Q: How does a nanobody grip a mostly helical patch of small and oily side chains, with charged residues nearby? The target is peptide methionine sulfoxide reductase from Paracoccaceae, possibly one domain of it.

Target: MTDLFRAALDAIPESYSEGIFEGRRYRIEKAVLAEDRSVKLVARELGGRDYVSLNHYRLARGDQLRPCEMLEAKVRAFVIGVKPIEV

Starting nanobody: ELQLVESGGGLVQAGGSLTVSCAASGFTFSDYVMGWSRQAPGKERELVAYILPIGTTNYEDTVKGRFTISRDNAKNTLYLQMNSLKPEDTAMYYCARFSLETGEPDYWGQGTQVTVSG

Predicted structure:
């Protein structure tokens, strides 16, 4: 069974998309780099100050999540819980 | 108060089909990853399937292709359609809600028994 966080991250569209998390709207930018070995995601609240930033590395021994100056729990909650918005 | 109430279990012959349901209340159902776990006698509870708020599904290998998880957010209901049932699918089936912080189940229902004979 695929890891929950990995499945949630993969489900977010590449490049630009929008989502709702905890009733707030975010613009999401997701970049896949290094031939699928690295994912960068940045989300910024539309009309607010919140943001989410992470790198995710796909290594032979397992995946590594690297939050960017924020708690891992915050990053996990956003990626797992965001609902899509059709743009 | 938070509640997860499973129903739809029963006795079914091998090769048969059965759908179990989970009625959820006390939280915003559409915001959460939901899943099904099962526990056979003498075995550890194992995750069977989950479904994300965005709609992505995932399955334990031994049920992939036979089981379908789905959700109806308007009815706050989670489903598991089980086809081609085998005796080894006999277990208590539990609805689970996942913590958004940990990605692990943090609430369970009381379960519904599925028994596959033959």
């Amino acid at each position: 069974m695929t890891d929950l966080f990995r499945a949630a991250l993969d489900a977010i569209p590449e490049s630009y998309s929008e989502g709702i998390f905890e009733g707030r709207r975010y613009r999401i930018e997701k970049a896949v780099l290094a031939e699928d070995r690295s994912v960068k995601l940045v989300a910024r609240e539309l009309g607010g100050r919140d943001y989410v930033s992470l790198n995710h590395y796909r290594l032979a021994r397992g995946d590594q999540l690297r939050p960017c100056e924020m708690l891992e729990a915050k990053v996990r909650a956003f990626v797992i819980g965001v609902k899509p918005i059709e743009v | 108060e938070l509640q997860l109430v499973e129903s739809g279990g029963g006795l079914v012959q091998a090769g048969g089909s059965l759908t179990v349901s989970c009625a959820a209340s006390g939280f915003t159902f559409s915001d959460y990853v939901m899943g099904w776990s099962r526990q056979a006698p003498g075995k550890e509870r194992e995750l069977v399937a989950y479904i994300l708020p965005i709609g992505t599904t995932n399955y334990e290998d031994t049920v992939k292709g036979r089981f379908t998880i789905s959700r109806d957010n308007a009815k706050n209901t989670l489903y598991l359609q089980m086809n081609s049932l085998k005796p080894e699918d006999t277990a208590m089936y539990y609805c689970a809600r996942f913590s958004l912080e940990t990605g692990e189940p943090d609430y369970w229902g009381q379960g519904t028994q599925v028994t596959v004979s033959g």

A: It has to bury nonpolar surface without crowding it or stranding polar groups away from water. Nothing here is measured in a lab; structures and effects alike are computed. Each step makes replacements in the parent, the best binder so far. Numbering runs sequentially along each chain, not by an antibody scheme.

Q: Binder Phe98, in CDR3, rests against target Leu4. Does p.Phe98Ser leave binding intact?

A: No, it is predicted to impair binding. No reliable pose emerges, but serine probably cannot cover the leucine as the ring does.

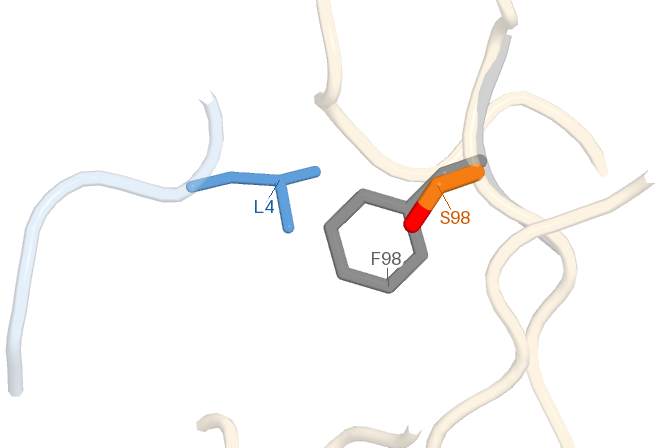
The p.Phe98Ser replacement, with the old side chain gray, the new one orange and target Leu4 blue. Here and below, any dashes link polar atoms that lie close in one sampled model; the text goes by what most predictions agree on, which may be fewer bonds.

Q: Binder Tyr50, in CDR2, touches target Met1, Leu4 and Ala7 and hydrogen-bonds to the Thr2 backbone. CDR3's Gly103 grazes target Leu4 and Ile80. What is the expected effect of p.Tyr50Pro + p.Gly103Ser?

A: It is expected to diminish binding, and the binder's placement is uncertain. Proline may cost packing and distort the backbone, though neither replacement is isolated.

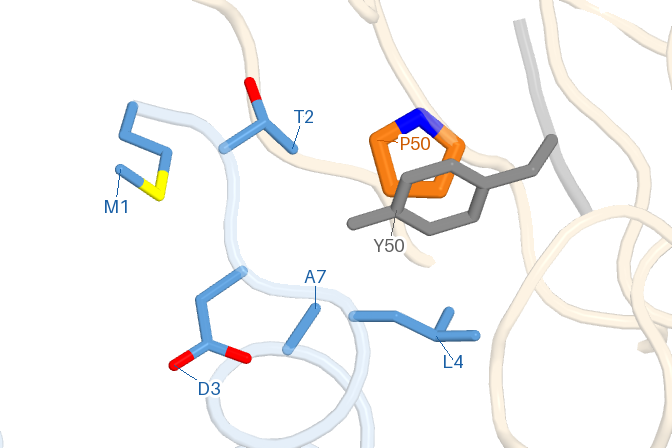
The p.Tyr50Pro replacement beside target Met1, Thr2, Leu4 and Ala7.

Q: In CDR2, Leu52 meets target Leu4 and Ala8, while binder Asn58 touches target Met1 and hydrogen-bonds to Thr2. Would p.Leu52Met + p.Asn58Ile outcompete the parent?

A: No, it is predicted to lose. Without a dependable pose the cause is unclear, although isoleucine's side chain cannot make asparagine's hydrogen bonds.

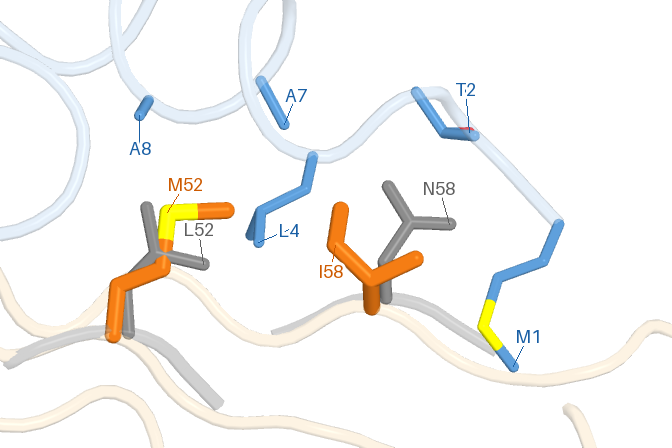
The p.Leu52Met + p.Asn58Ile pair with target Met1, Thr2, Leu4 and Ala8.

Q: In CDR1, Asp31 forms a salt bridge with target Lys83, and binder Val33 touches target Leu4. Does binding survive p.Asp31Trp + p.Val33Tyr intact?

A: No, predicted binding weakens. The new contacts cannot be trusted, but two large rings may crowd the interface.

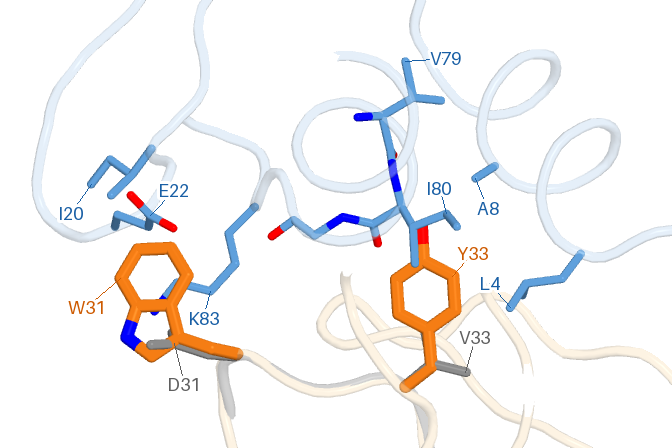
The p.Asp31Trp + p.Val33Tyr variant laid onto the parent's pose, near target Leu4, Glu22 and Lys83.

Q: Binder Ile54, in CDR2, lies against target Ala11 and Pro84. In brief, what should p.Ile54Ser do?

A: It is expected to enhance binding greatly, and this variant becomes the parent. Ser54 keeps only the target Pro84 contact, and binder Asn58 loses its hydrogen bond to the target Thr2 backbone. Those losses do not explain the gain; perhaps isoleucine fits this loop awkwardly.

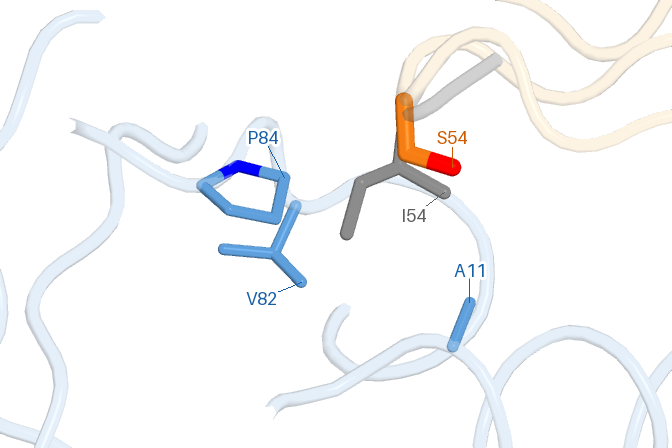
The p.Ile54Ser replacement with target Ala11, Val82 and Pro84.

Q: Binder Tyr50 still contacts target Met1, Thr2, Leu4 and Ala7. Would p.Tyr50Ile beat the new parent?

A: No, it is predicted to lose badly, with no credible pose. A branched aliphatic group seems a poor substitute for a flat ring here.

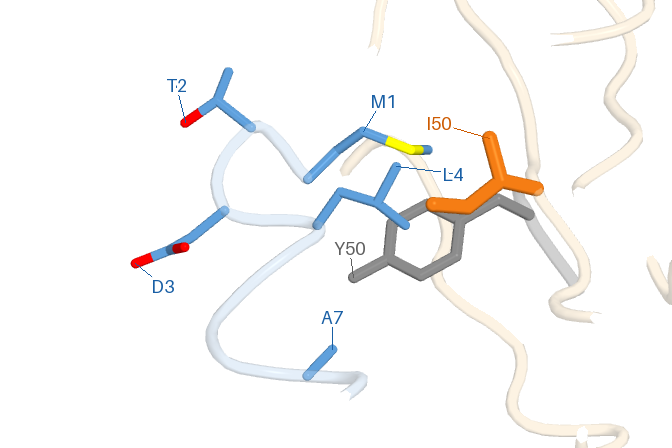
The p.Tyr50Ile replacement near target Met1, Thr2, Leu4 and Ala7.

Q: Binder Ser54 touches target Pro84, and binder Gly103 skims target Leu4 and Ile80. Does p.Ser54Met + p.Gly103Ala preserve binding?

A: No, modelled binding falls sharply. Met54 reaches target Ala11 and Pro84, and Ala103 meets target Leu4. These contacts offer no clear reason for the drop.

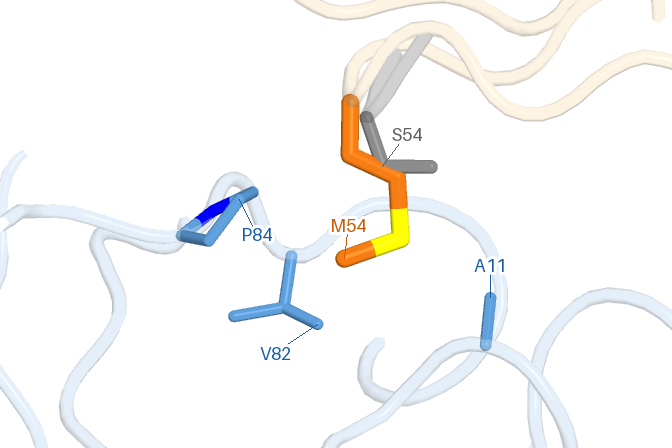
The p.Ser54Met replacement beside target Ala11, Val82 and Pro84.

Q: In CDR3, Leu100 covers target Ala77, Ile80 and Gly81, while binder Gly103 hardly reaches target Leu4 and Ile80. What is expected of p.Leu100Tyr + p.Gly103Ile?

A: Binding is expected to diminish greatly. Tyr100 keeps leucine's partners, and Ile103 presses on target Leu4, Arg76 and Ile80. Either could be crowding that helix.

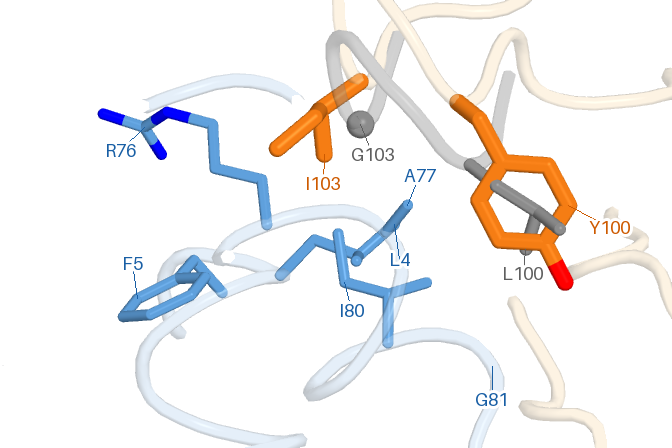
The p.Leu100Tyr + p.Gly103Ile pair with target Leu4, Arg76, Ala77 and Ile80.

Q: Would p.Gly103Ala alone, at that faint contact with target Leu4 and Ile80, outcompete the parent?

A: Plausibly not; they are predicted to be evenly matched, so the parent stays. Ala103 rests on target Leu4, apparently harmlessly. The earlier loss with p.Ser54Met therefore seems to come from the methionine or the combination.

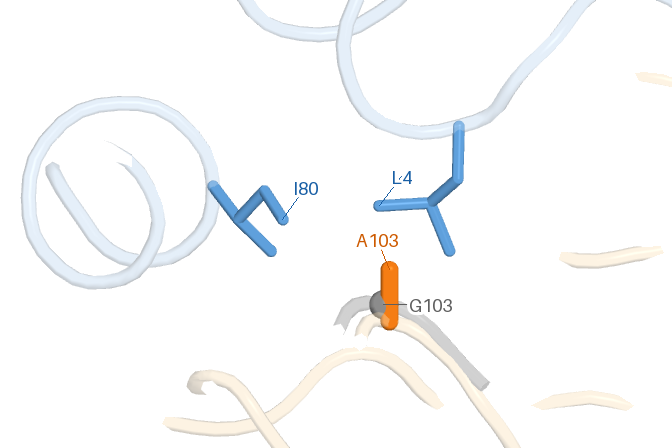
The p.Gly103Ala replacement with target Leu4 and Ile80.

Q: Binder Val33 touches target Leu4, and binder Asn58 hydrogen-bonds to target Thr2. Does p.Val33Ile + p.Asn58Tyr leave binding intact?

A: No, it is predicted to impair binding severely. The complex has no convincing arrangement, and extra bulk at either position could be responsible.

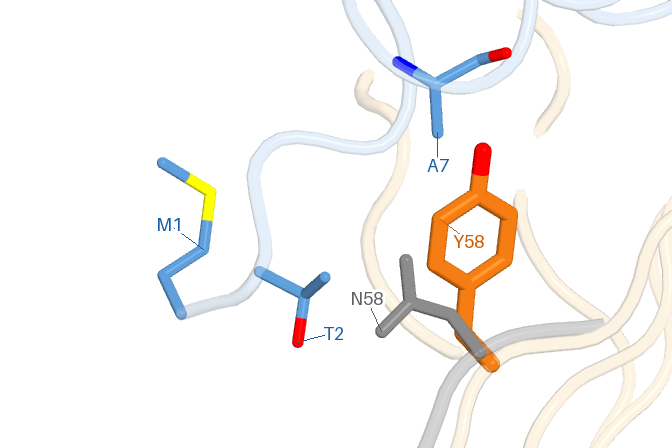
The p.Asn58Tyr replacement near target Met1, Thr2 and Ala7.

Q: What should p.Leu100Tyr do by itself, where leucine covers target Ala77, Ile80 and Gly81?

A: Much weaker binding is expected, even with binder Gly103 unchanged. Tyrosine touches the same residues, so its shape and hydroxyl probably suit this nonpolar surface poorly.

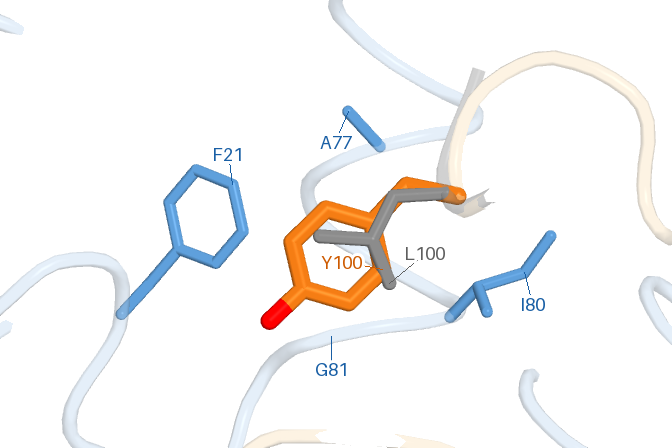
The p.Leu100Tyr replacement with target Phe21, Ala77, Ile80 and Gly81.

Q: Binder Asp31 pairs with target Lys83, and binder Asn58 bonds to target Thr2. Would p.Asp31Tyr + p.Asn58Gln outcompete the parent?

A: Plausibly not; the predictions are about level, and the parent stays. Tyr31 touches target Glu22 and hydrogen-bonds to its backbone, while Gln58 meets target Ala7. Binder Pro53 and Thr56 let go of target Lys83 and Ala11, respectively. Gains and losses may cancel.

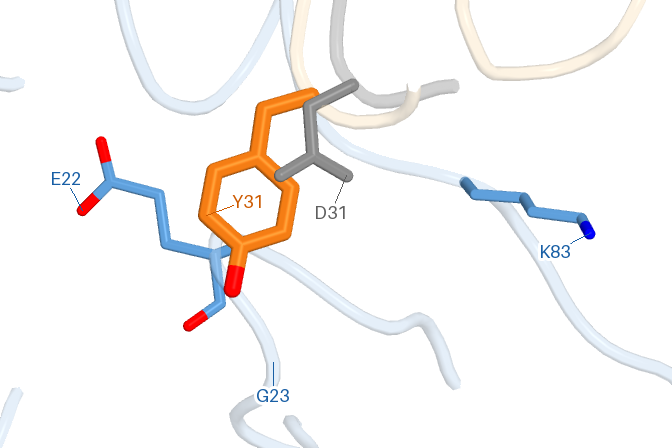
The p.Asp31Tyr replacement beside target Glu22, Gly23 and Lys83.

Q: Back at binder Leu100, over target Ala77, Ile80 and Gly81, does p.Leu100Phe preserve binding?

A: No, computed binding declines. Phe100 keeps target Ala77 and Gly81 but loses Ile80, suggesting that a ring fits poorly even without a hydroxyl.

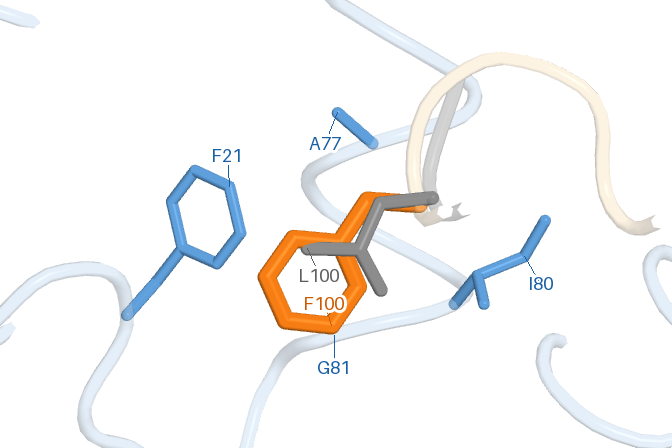
The p.Leu100Phe replacement with target Phe21, Ala77, Ile80 and Gly81.

Q: Binder Gly103 only brushes target Leu4 and Ile80. What is the expected effect of p.Gly103Tyr?

A: Essentially none is expected, so the parent stays. Tyr103 hydrogen-bonds to the target Ala77 backbone and touches Ile80. That may be offset as binder Leu100 loses both those residues and binder Ser54 loses target Pro84.

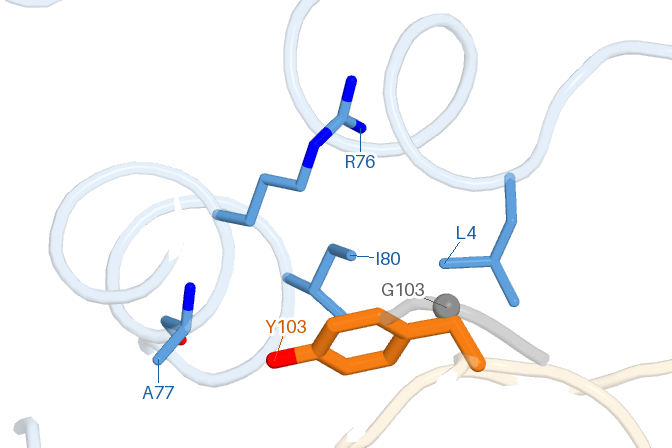
The p.Gly103Tyr replacement near target Leu4, Arg76, Ala77 and Ile80.

Q: Binder Ser54 sits against target Pro84. Would p.Ser54Tyr beat the parent?

A: No, it is predicted to lose by a wide margin. Its placement is unresolved; the rigid ring may be too bulky here.

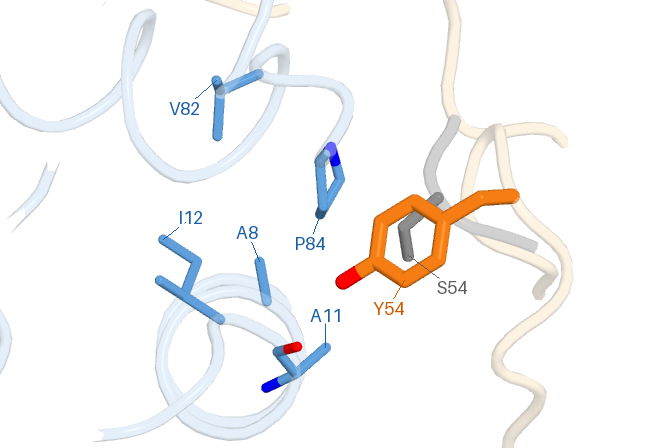
The p.Ser54Tyr replacement with target Ala11, Ile12 and Pro84.

Q: In CDR2, Pro53 touches target Gly81 and Lys83, and binder Ser54 touches target Pro84. Does p.Pro53Ile + p.Ser54Met leave binding intact?

A: Yes, and it improves predicted binding, making this the parent. Ile53 keeps proline's partners, and Met54 spans target Ala11, Ile12 and Pro84. Binder Leu52 gains target Ala7, while binder Thr56 loses target Ala11. Since methionine fares badly in the earlier pair that retains Pro53, removing proline may let the loop seat it better. No variant isolates Ile53, however.

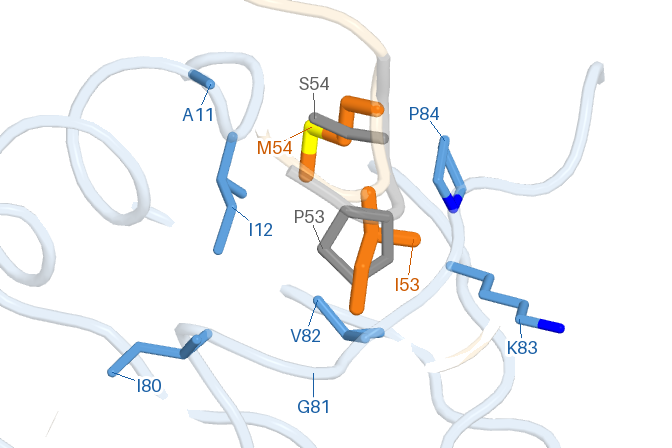
The p.Pro53Ile + p.Ser54Met pair with target Ala11, Ile12, Gly81, Lys83 and Pro84.

Q: Binder Gly103 still grazes target Leu4 and Ile80. What should p.Gly103Thr do?

A: It is expected to diminish binding greatly. Thr103 contacts target Leu4, Arg76 and Ile80, as isoleucine does. With alanine and tyrosine tolerated in the previous parent, branching near the backbone seems a likelier problem than size.

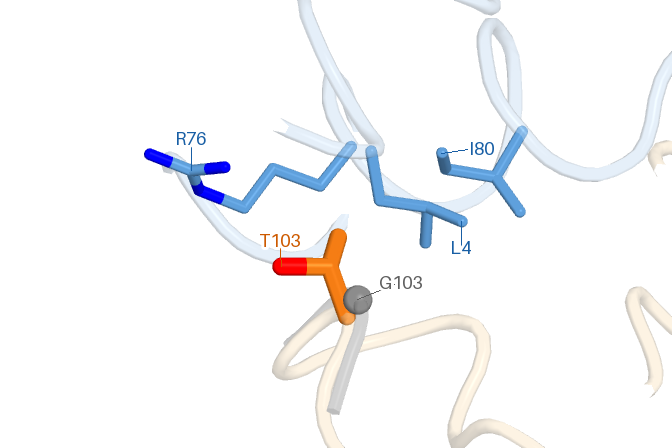
The p.Gly103Thr replacement beside target Leu4, Arg76 and Ile80.

Q: Binder Tyr50 covers target Met1, Leu4 and Ala7 and bonds to the Thr2 backbone. Would p.Tyr50Phe outcompete the parent?

A: Plausibly not; they look evenly matched in the predictions, and the parent stays. Phe50 retains target Leu4 and Ala7 but loses Met1 and the hydrogen bond, so the ring appears to matter more than the hydroxyl.

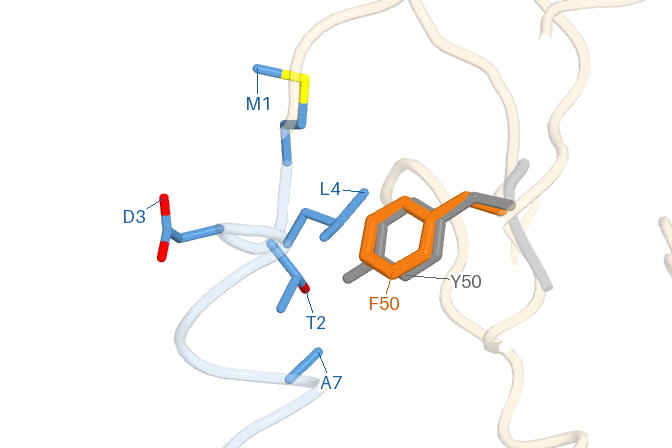
The p.Tyr50Phe replacement near target Met1, Thr2, Leu4 and Ala7.

Q: Which design is best overall?

A: The one carrying p.Pro53Ile + p.Ile54Met relative to the start. Its predicted binding is far better than the starting design's, with moderate confidence in the modelled interface.

Final nanobody: ELQLVESGGGLVQAGGSLTVSCAASGFTFSDYVMGWSRQAPGKERELVAYILIMGTTNYEDTVKGRFTISRDNAKNTLYLQMNSLKPEDTAMYYCARFSLETGEPDYWGQGTQVTVSG

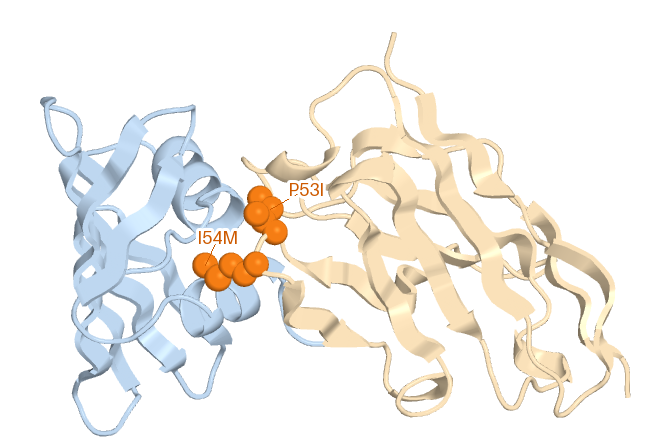
The whole final complex, target pale blue and binder pale orange, with the side chains from p.Pro53Ile + p.Ile54Met as orange spheres.

Q: What does this target want from a binder?

A: The predictions favor nonpolar cover around target Leu4 and Ala7, with aromatic rings at binder positions 50 and 98, alongside Val33 and Leu52. They favor leucine at binder position 100, against target Ala77, Ile80 and Gly81. Near target Pro84, they prefer binder Ser54 when Pro53 precedes it, and Ile53 with Met54 still more.

Binder Asp31 and Asn58 supply polar contacts to target Lys83 and Thr2, though tyrosine and glutamine together do about as well. The predictions argue against losing the rings at binder positions 50 and 98, adding rings at 54 or 100, and placing a side chain that branches near the backbone at 103.